Q: The target is a bacterial UPF0033 domain-containing protein.

Target sequence: MAEIEIQATAVLDARGLLCPMPIVKIAKAMKGLEPGDVLRVLATDRGSIADVPAWAGSTGNVLLDWHQEGDALVFLLRKGGEG

Starting nanobody, numbered sequentially: DVQLVESGGGLVQPGGSLRLSCAASGFVASLDVEGWFRQAPGKEREFIGAIFLRGGDVYYAVSEKGRFTISRDNSKNTLYLQMNSLRPEDTAVYYCAANEDNLIPRGARAWDYWGQGTLVTVSS

Backbone model:
């Protein structure tokens, strides 16, 4: 695996927000990105574990990874094609 | 209804240090993030780093390699950029920026509010 560190194009802090607000914020943030850009999302709502992958699939975006850092869920999303 | 004013720029020798300030005024209660960009002659504005105002978390561009530190004095609504080990390639106009969406975009076009900039020249 390459040693290249993946850099987020933007960081969205959606901690403290409840469903559906993390998804709403992700969608808004994506409008400002170009295809291939990476959005790092911080969230605390456990529903995001299911909602974020579903949103990415239905909108043509790619969930690259998610994990937990302390109390936060961290999602890495790549903006797909023409958006 | 939000104004950002940078200060602290100037001429500094390579290896030196400089602290920039960005004072925010007006309707600042709506701001969620503040950050720093720079623009060298002939180049696009380059993201340096930014801070989430409510949590205080700071995110930096990887290229800064720990030479720059962002902090904020919330009682003064003032953002700081401490720059150390300055190099001639750090010469640029430094801009303060702010957003209302709890989003730190690296691209300049996504930021709502901008200061006028302060020139930093690193030269022997």
């Amino acid at each position: 695996m390459a040693e290249i560190e993946i850099q987020a194009t933007a960081v969205l802090d959606a901690r403290g927000l409840l469903c559906p607000m993390p998804i709403v914020k992700i969608a808004k943030a994506m409008k400002g990105l170009e295809p291939g850009d990476v959005l790092r999302v911080l969230a605390t709502d456990r529903g995001s574990i299911a909602d974020v992958p579903a949103w990415a699939g239905s909108t043509g975006n790619v969930l690259l990874d998610w994990h937990q850092e302390g109390d936060a869920l961290v999602f890495l999303l790549r903006k797909g094609g023409e958006g | 209804d939000v104004q950002l004013v940078e200060s602290g720029g100037g001429l500094v020798q390579p290896g030196g240090s400089l602290r920039l300030s960005c004072a925010a005024s007006g309707f600042v209660a709506s701001l969620d993030v503040e950050g720093w960009f720079r623009q060298a002659p002939g180049k696009e504005r380059e993201f340096i780093g930014a801070i989430f105002l409510r949590g205080g978390d700071v995110y930096y561009a990887v290229s800064e390699k720990g030479r720059f530190t962002i902090s904020r004095d919330n009682s003064k609504n003032t953002l700081y950029l401490q720059m150390n080990s300055l190099r001639p390639e750090d010469t640029a106009v430094y801009y303060c920026a702010a957003n209302e969406d709890n989003l730190i975009p690296r691209g300049a076009r996504a930021w709502d509010y901008w200061g006028q900039g302060t020139l930093v020249t690193v030269s022997s």

All structures and effects of sequence changes here come from computer predictions, not measurements.

What does D to W at position 101, in the binder's CDR3, do?

A: It is expected to hurt badly. D101 forms a salt bridge with K28 on a target helix, whereas the mutant cannot be placed reliably on the target. Losing the charge, adding a bulky ring, or both could be responsible.

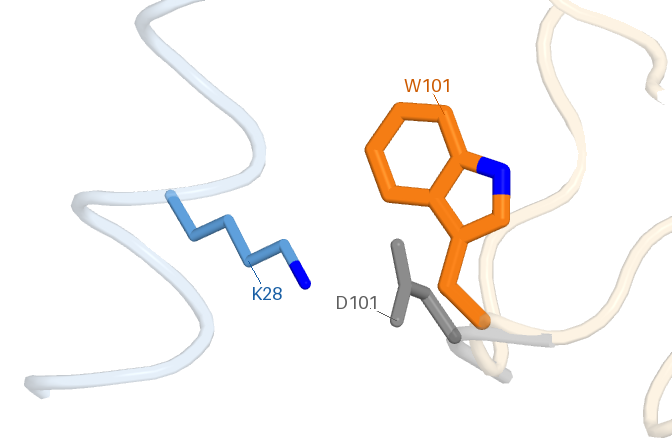
D to W at position 101 beside target K28, with the old side chain gray, the new one orange and target residues blue. Dashes in these pictures mark polar contacts in a single prediction; the text goes by what most predictions agree on, which may be fewer bonds.

Q: What about L to N at position 103, in the same loop?

A: Predicted affinity decreases sharply. L103 rests against the target's L12 and A29, and with asparagine no dependable binding arrangement emerges. A polar amide probably suits this hydrophobic patch poorly.

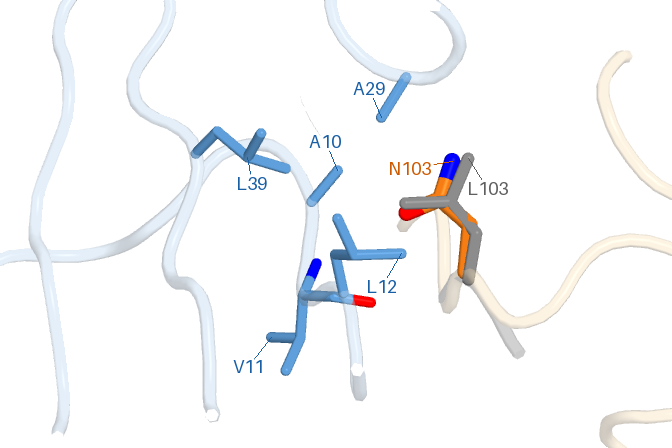
L to N at position 103, with target A10, V11, L12, A29 and L39.

Q: And its neighbor, N to G at position 102?

A: This mutant is expected to be a weaker binder. N102 makes a backbone-to-backbone hydrogen bond with target D13, and the mutant's placement is uncertain. Glycine could form the same bond, so its extra flexibility may be the trouble.

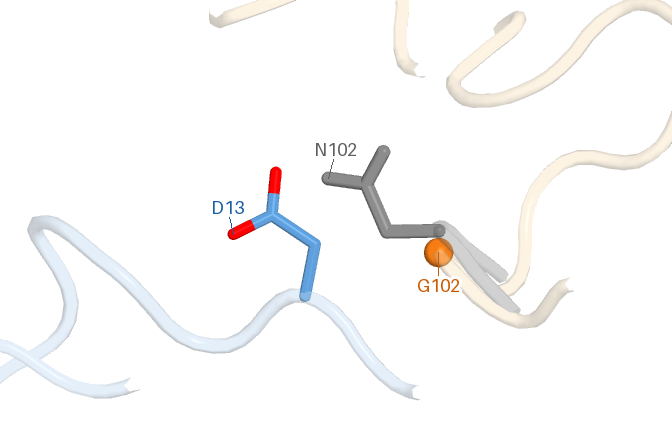
N to G at position 102, beside target D13.

Q: In CDR2, how does Y to G at position 59 fare?

A: Predicted affinity is about the same, so the starting design remains the incumbent. Y59 lies against target V11, while glycine only grazes target I4 and I6. Binder R106 stops packing against target T9, but new contacts may compensate: binder F47, F52 and D57 reach target I6, I4 and A2, respectively.

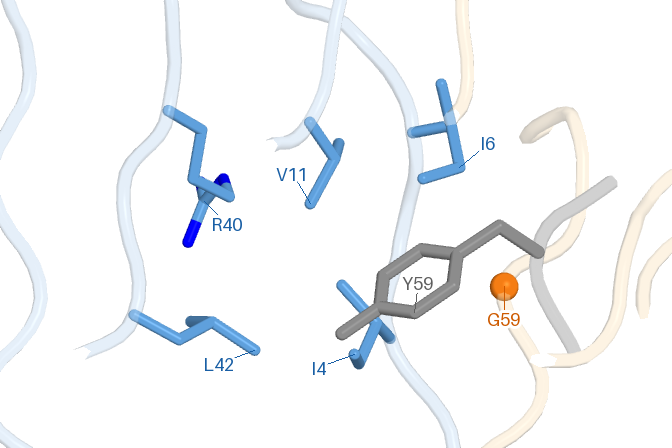
Y to G at position 59, with target I4, I6, V11, R40 and L42.

Q: What follows from F to Y at position 52, also in CDR2?

A: A much weaker binder is expected. F52 sits against V11 and D13 on a target strand, and the mutant has no convincing docked position. Tyrosine adds only a hydroxyl, which suggests the site lacks either room or a partner for that group.

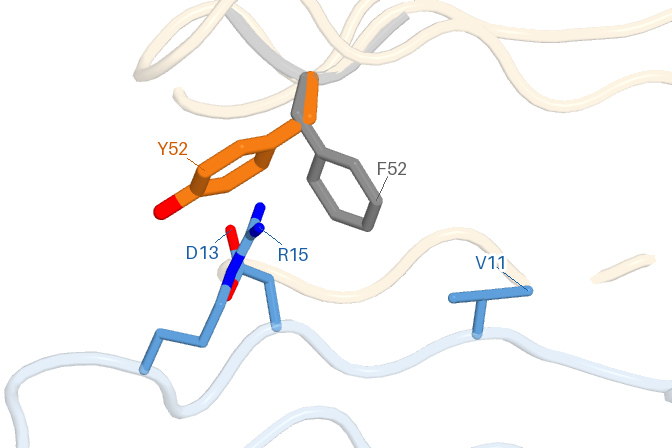
F to Y at position 52, overlaid on the incumbent's pose, with target V11, D13 and R15.

Q: How about G to Y at position 55, in that loop too?

A: This is expected to help greatly, and the mutant becomes the incumbent. Glycine has no consistent contact, whereas tyrosine lies against target D13 and R15, plausibly covering surface that was unused. The binder also shifts on the target, and its L103 loses contact with target A29.

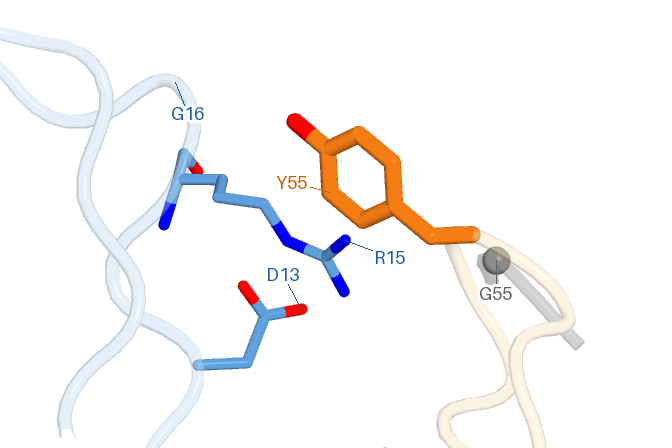
G to Y at position 55, with target D13, R15 and G16.

Q: With Y55 in place, what does I to F at position 104 in CDR3 do?

A: Predicted affinity decreases steeply. The backbone of I104 hydrogen bonds to that of target V11, but with phenylalanine the complex is no longer predicted with confidence. The larger ring may not fit where the two backbones pair.

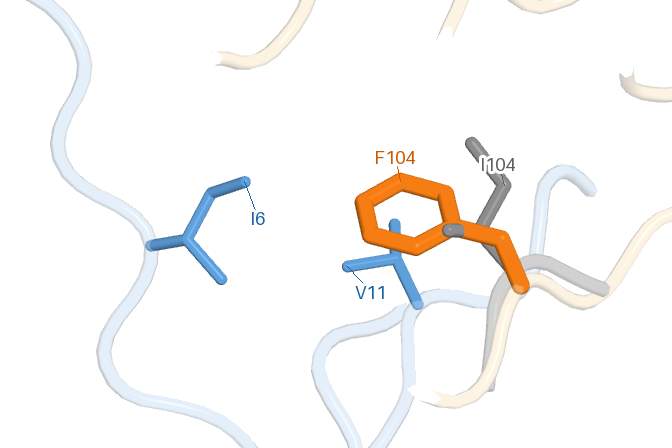
I to F at position 104, with target I6 and V11.

Q: And L to F at position 103?

A: It is expected to hurt a great deal. In the incumbent, L103 touches target A10 and L12, and phenylalanine keeps both while adding V11 and A29. Those contacts do not explain the loss, though the ring might crowd the paired backbones nearby.

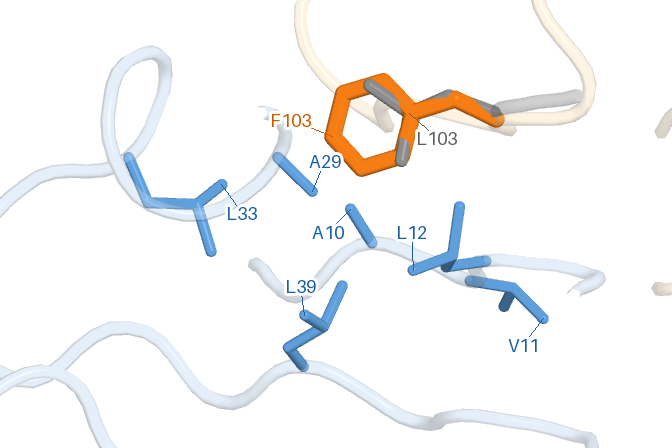
L to F at position 103, with target A10, V11, L12, A29, L33 and L39.

Q: Further along CDR3, what of R to F at position 106?

A: No real difference is expected, and arginine stays. Both residues lean on target T9 and share a backbone hydrogen bond with it. Phenylalanine also reaches target A8, A10 and V11, and binder L103 regains target A29, without apparent benefit.

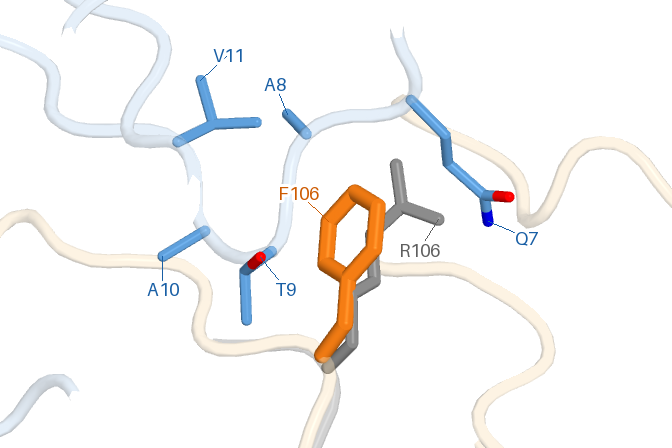
R to F at position 106, with target Q7, A8, T9, A10 and V11.

Q: What happens with P to S at position 105, next door?

A: Predicted affinity increases, and S105 joins Y55 in the incumbent. Like proline, serine only brushes target T9 and A10. However, binder R106 gains hydrogen bonds to the target backbone at I6 and A8, so removing proline's constraint may let the loop settle better.

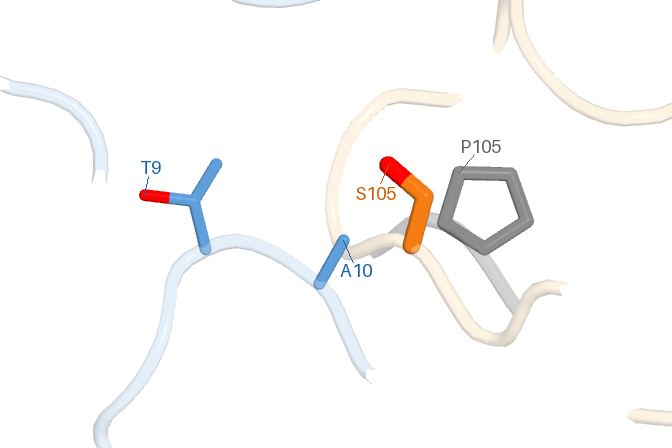
P to S at position 105, with target T9 and A10.

Q: How does L to D at position 103 compare with that incumbent?

A: It is expected to be a far weaker binder. Leucine here nestles against target A10, L12 and A29, while aspartate just skims A10, V11 and A29. Binder R106 also loses its bond to target I6. Burying a charge among nonpolar side chains is probably costly.

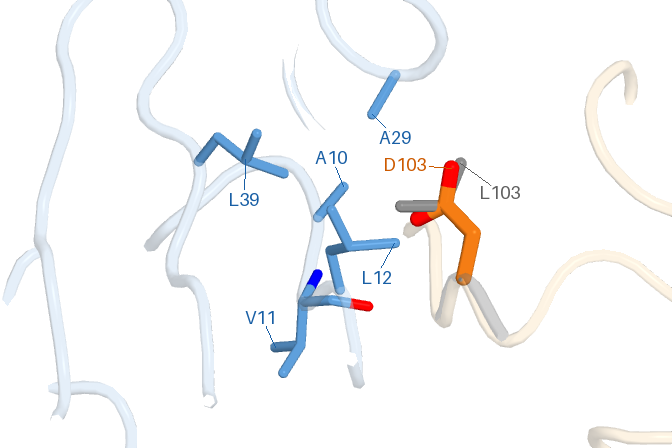
L to D at position 103, with target A10, V11, L12, A29 and L39.

Q: And S to Y at position 105?

A: Predicted affinity holds steady, so serine is kept. Tyrosine turns light contact with target T9 and A10 into real packing and reaches L33 too. Binder R109 gains a hydrogen bond to the target's G32 backbone, while binder L103 loses target A10. Being free of proline may matter more here than size.

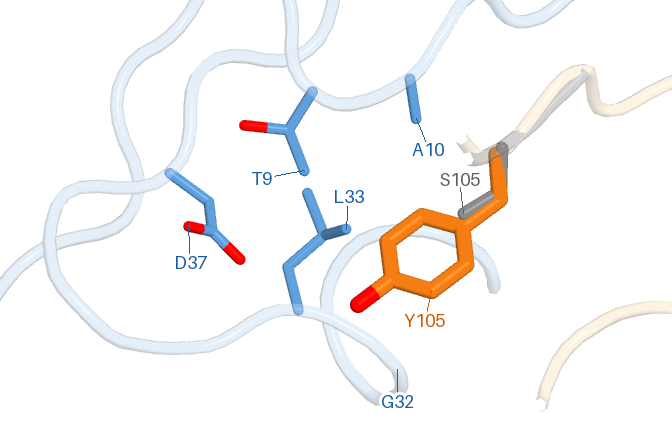
S to Y at position 105, with target T9, A10, G32, L33 and D37.

Q: Back in CDR2, what does D to M at position 57 do?

A: The change is expected to hurt severely. D57 forms a salt bridge with target R15, and uncharged methionine makes only glancing contact with target A2, I4 and R15. Binder R106 loses its bonds to target I6 and A8, and a new salt bridge from binder R109 to target E34 apparently cannot compensate.

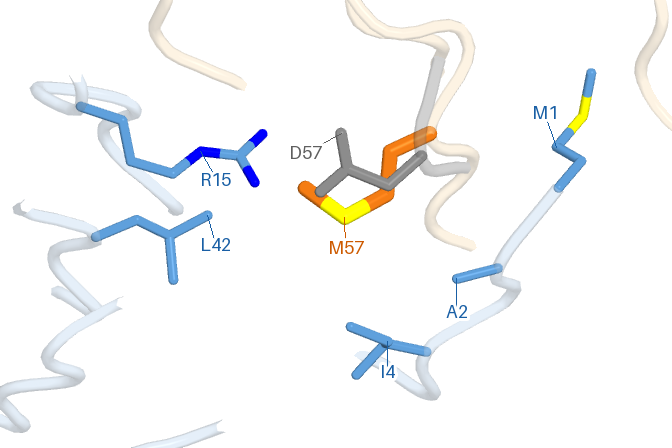
D to M at position 57, with target M1, A2, I4, R15 and L42.

Q: What about G to Y at position 107, in CDR3?

A: This mutant is expected to be a stronger binder and becomes the incumbent. Glycine makes no lasting contact, but tyrosine fits against target T9, L33 and D37 and hydrogen bonds to D37. A ring with a polar tip seems suited to this mixed surface. Binder R109 also gains a hydrogen bond to the target's G32 backbone and a salt bridge with its E34.

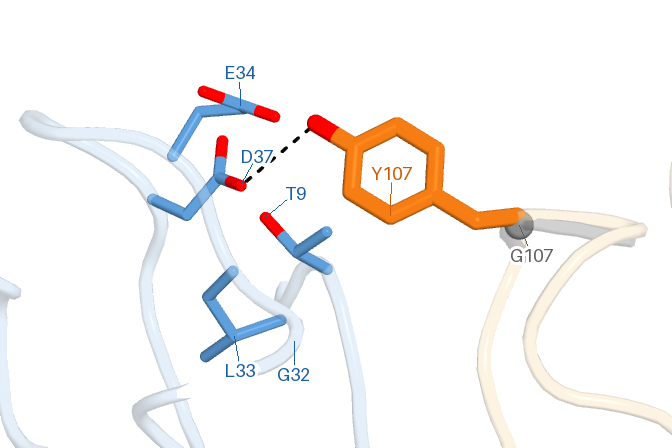
G to Y at position 107, with target T9, G32, L33, E34 and D37.

Q: How does D to F at position 57 fare?

A: Predicted affinity decreases. The salt bridge with target R15 disappears and phenylalanine finds no stable partner, although binder Y59 gains a hydrogen bond to the target's A8 backbone. As with methionine, the missing negative charge is the likely cause.

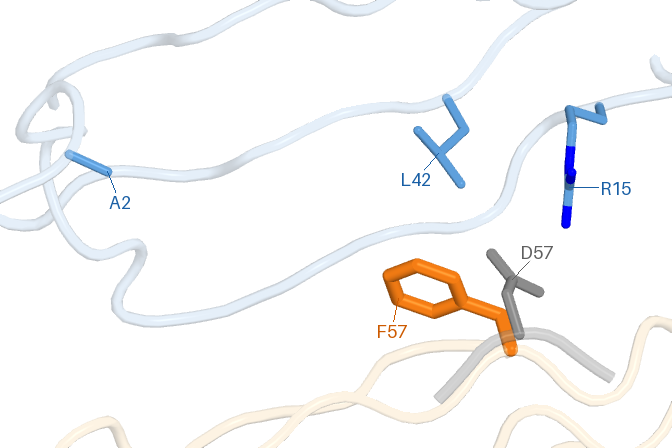
D to F at position 57, with target A2, R15 and L42.

Q: And L to I at position 103?

A: It is expected neither to help nor to hurt, so leucine remains. Leucine contacts target L12 and A29, and isoleucine contacts A10 and A29. Taken with asparagine, aspartate and phenylalanine, this suggests a preference for an aliphatic side chain of about leucine's size.

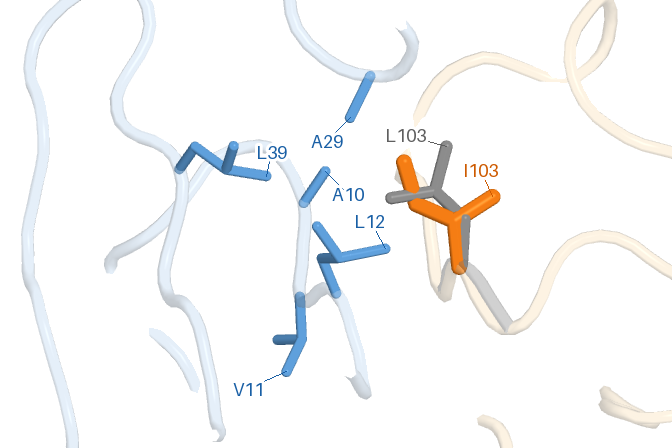
L to I at position 103, with target A10, V11, L12, A29 and L39.

Q: What comes of R to I at position 106?

A: Predicted affinity is essentially unchanged, and the incumbent stands. Isoleucine preserves both the packing and the backbone hydrogen bond with target T9. Since phenylalanine is tolerated too, the backbone probably matters more here than the side chain.

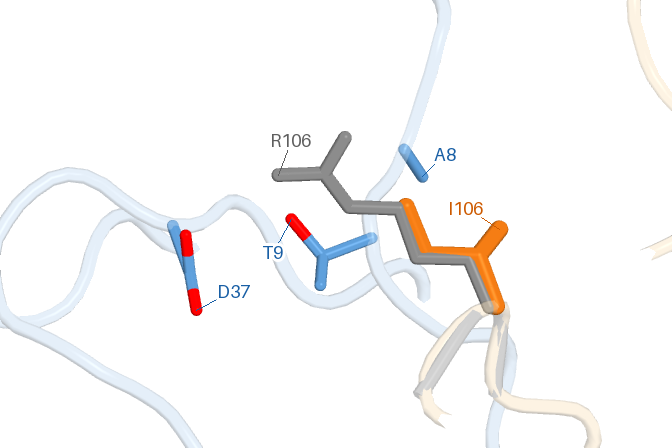
R to I at position 106, with target A8, T9 and D37.

Q: What about Y to W at position 55?

A: An about equally strong binder is expected, and tyrosine is retained. Tryptophan still lies against target R15, and hydrogen bonds to target D13 where tyrosine packs against it. Either aromatic side chain seems able to cover this spot.

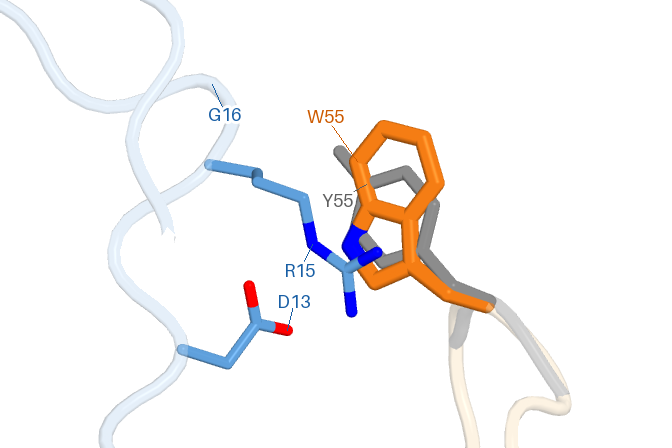
Y to W at position 55, with target D13, R15 and G16.

Q: And beside it in CDR2, R to L at position 54?

A: Little effect is expected, so the change is not kept. R54 hardly reaches target R15, and leucine has no regular contact, consistent with a peripheral position. Binder Y55 loses its packing against target D13 at no evident cost.

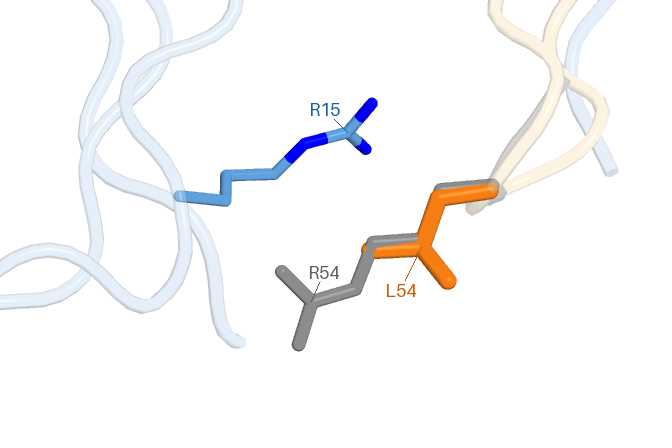
R to L at position 54, beside target R15.

Q: Which design is best overall?

A: It is the incumbent carrying G to Y at position 55, P to S at position 105 and G to Y at position 107. It is expected to be a much stronger binder than the start, and its interface is predicted with confidence.

Its sequence: DVQLVESGGGLVQPGGSLRLSCAASGFVASLDVEGWFRQAPGKEREFIGAIFLRYGDVYYAVSEKGRFTISRDNSKNTLYLQMNSLRPEDTAVYYCAANEDNLISRYARAWDYWGQGTLVTVSS

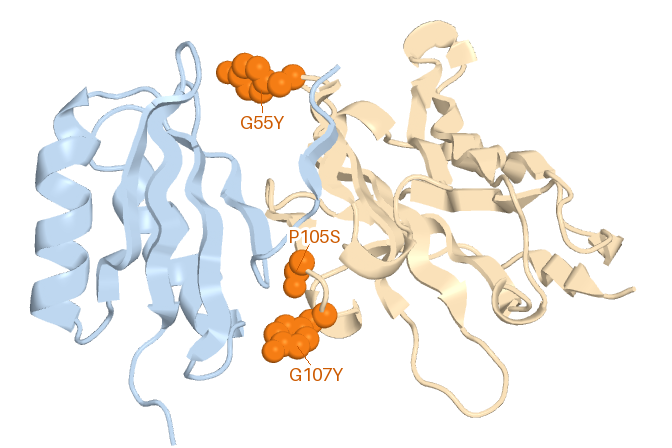
The whole final complex, with the target pale blue, the binder pale orange and the changed side chains Y55, S105 and Y107 as orange spheres.

Q: What does this target want from a binder?

A: The predictions favor a CDR3 that runs along a target strand and its adjoining loop, with binder positions 102, 104 and 106 pairing backbones with target D13, V11 and T9. They favor leucine or isoleucine at 103 for the hydrophobic patch by target A29, and aspartates at 57 and 101 opposite target R15 and K28. Aromatic binder residues extend the interface: phenylalanine at 52 against target V11 and D13, tyrosine or tryptophan at 55 against D13 and R15, and tyrosine at 107 against T9, L33 and D37.

They disfavor replacing either aspartate with a hydrophobic residue, putting a polar, charged or aromatic residue at 103, and using tyrosine at 52, glycine at 102, phenylalanine at 104 or proline at 105. Binder positions 54, 59 and 106 tolerate the changes tried, and extra contacts alone do not ensure higher predicted affinity.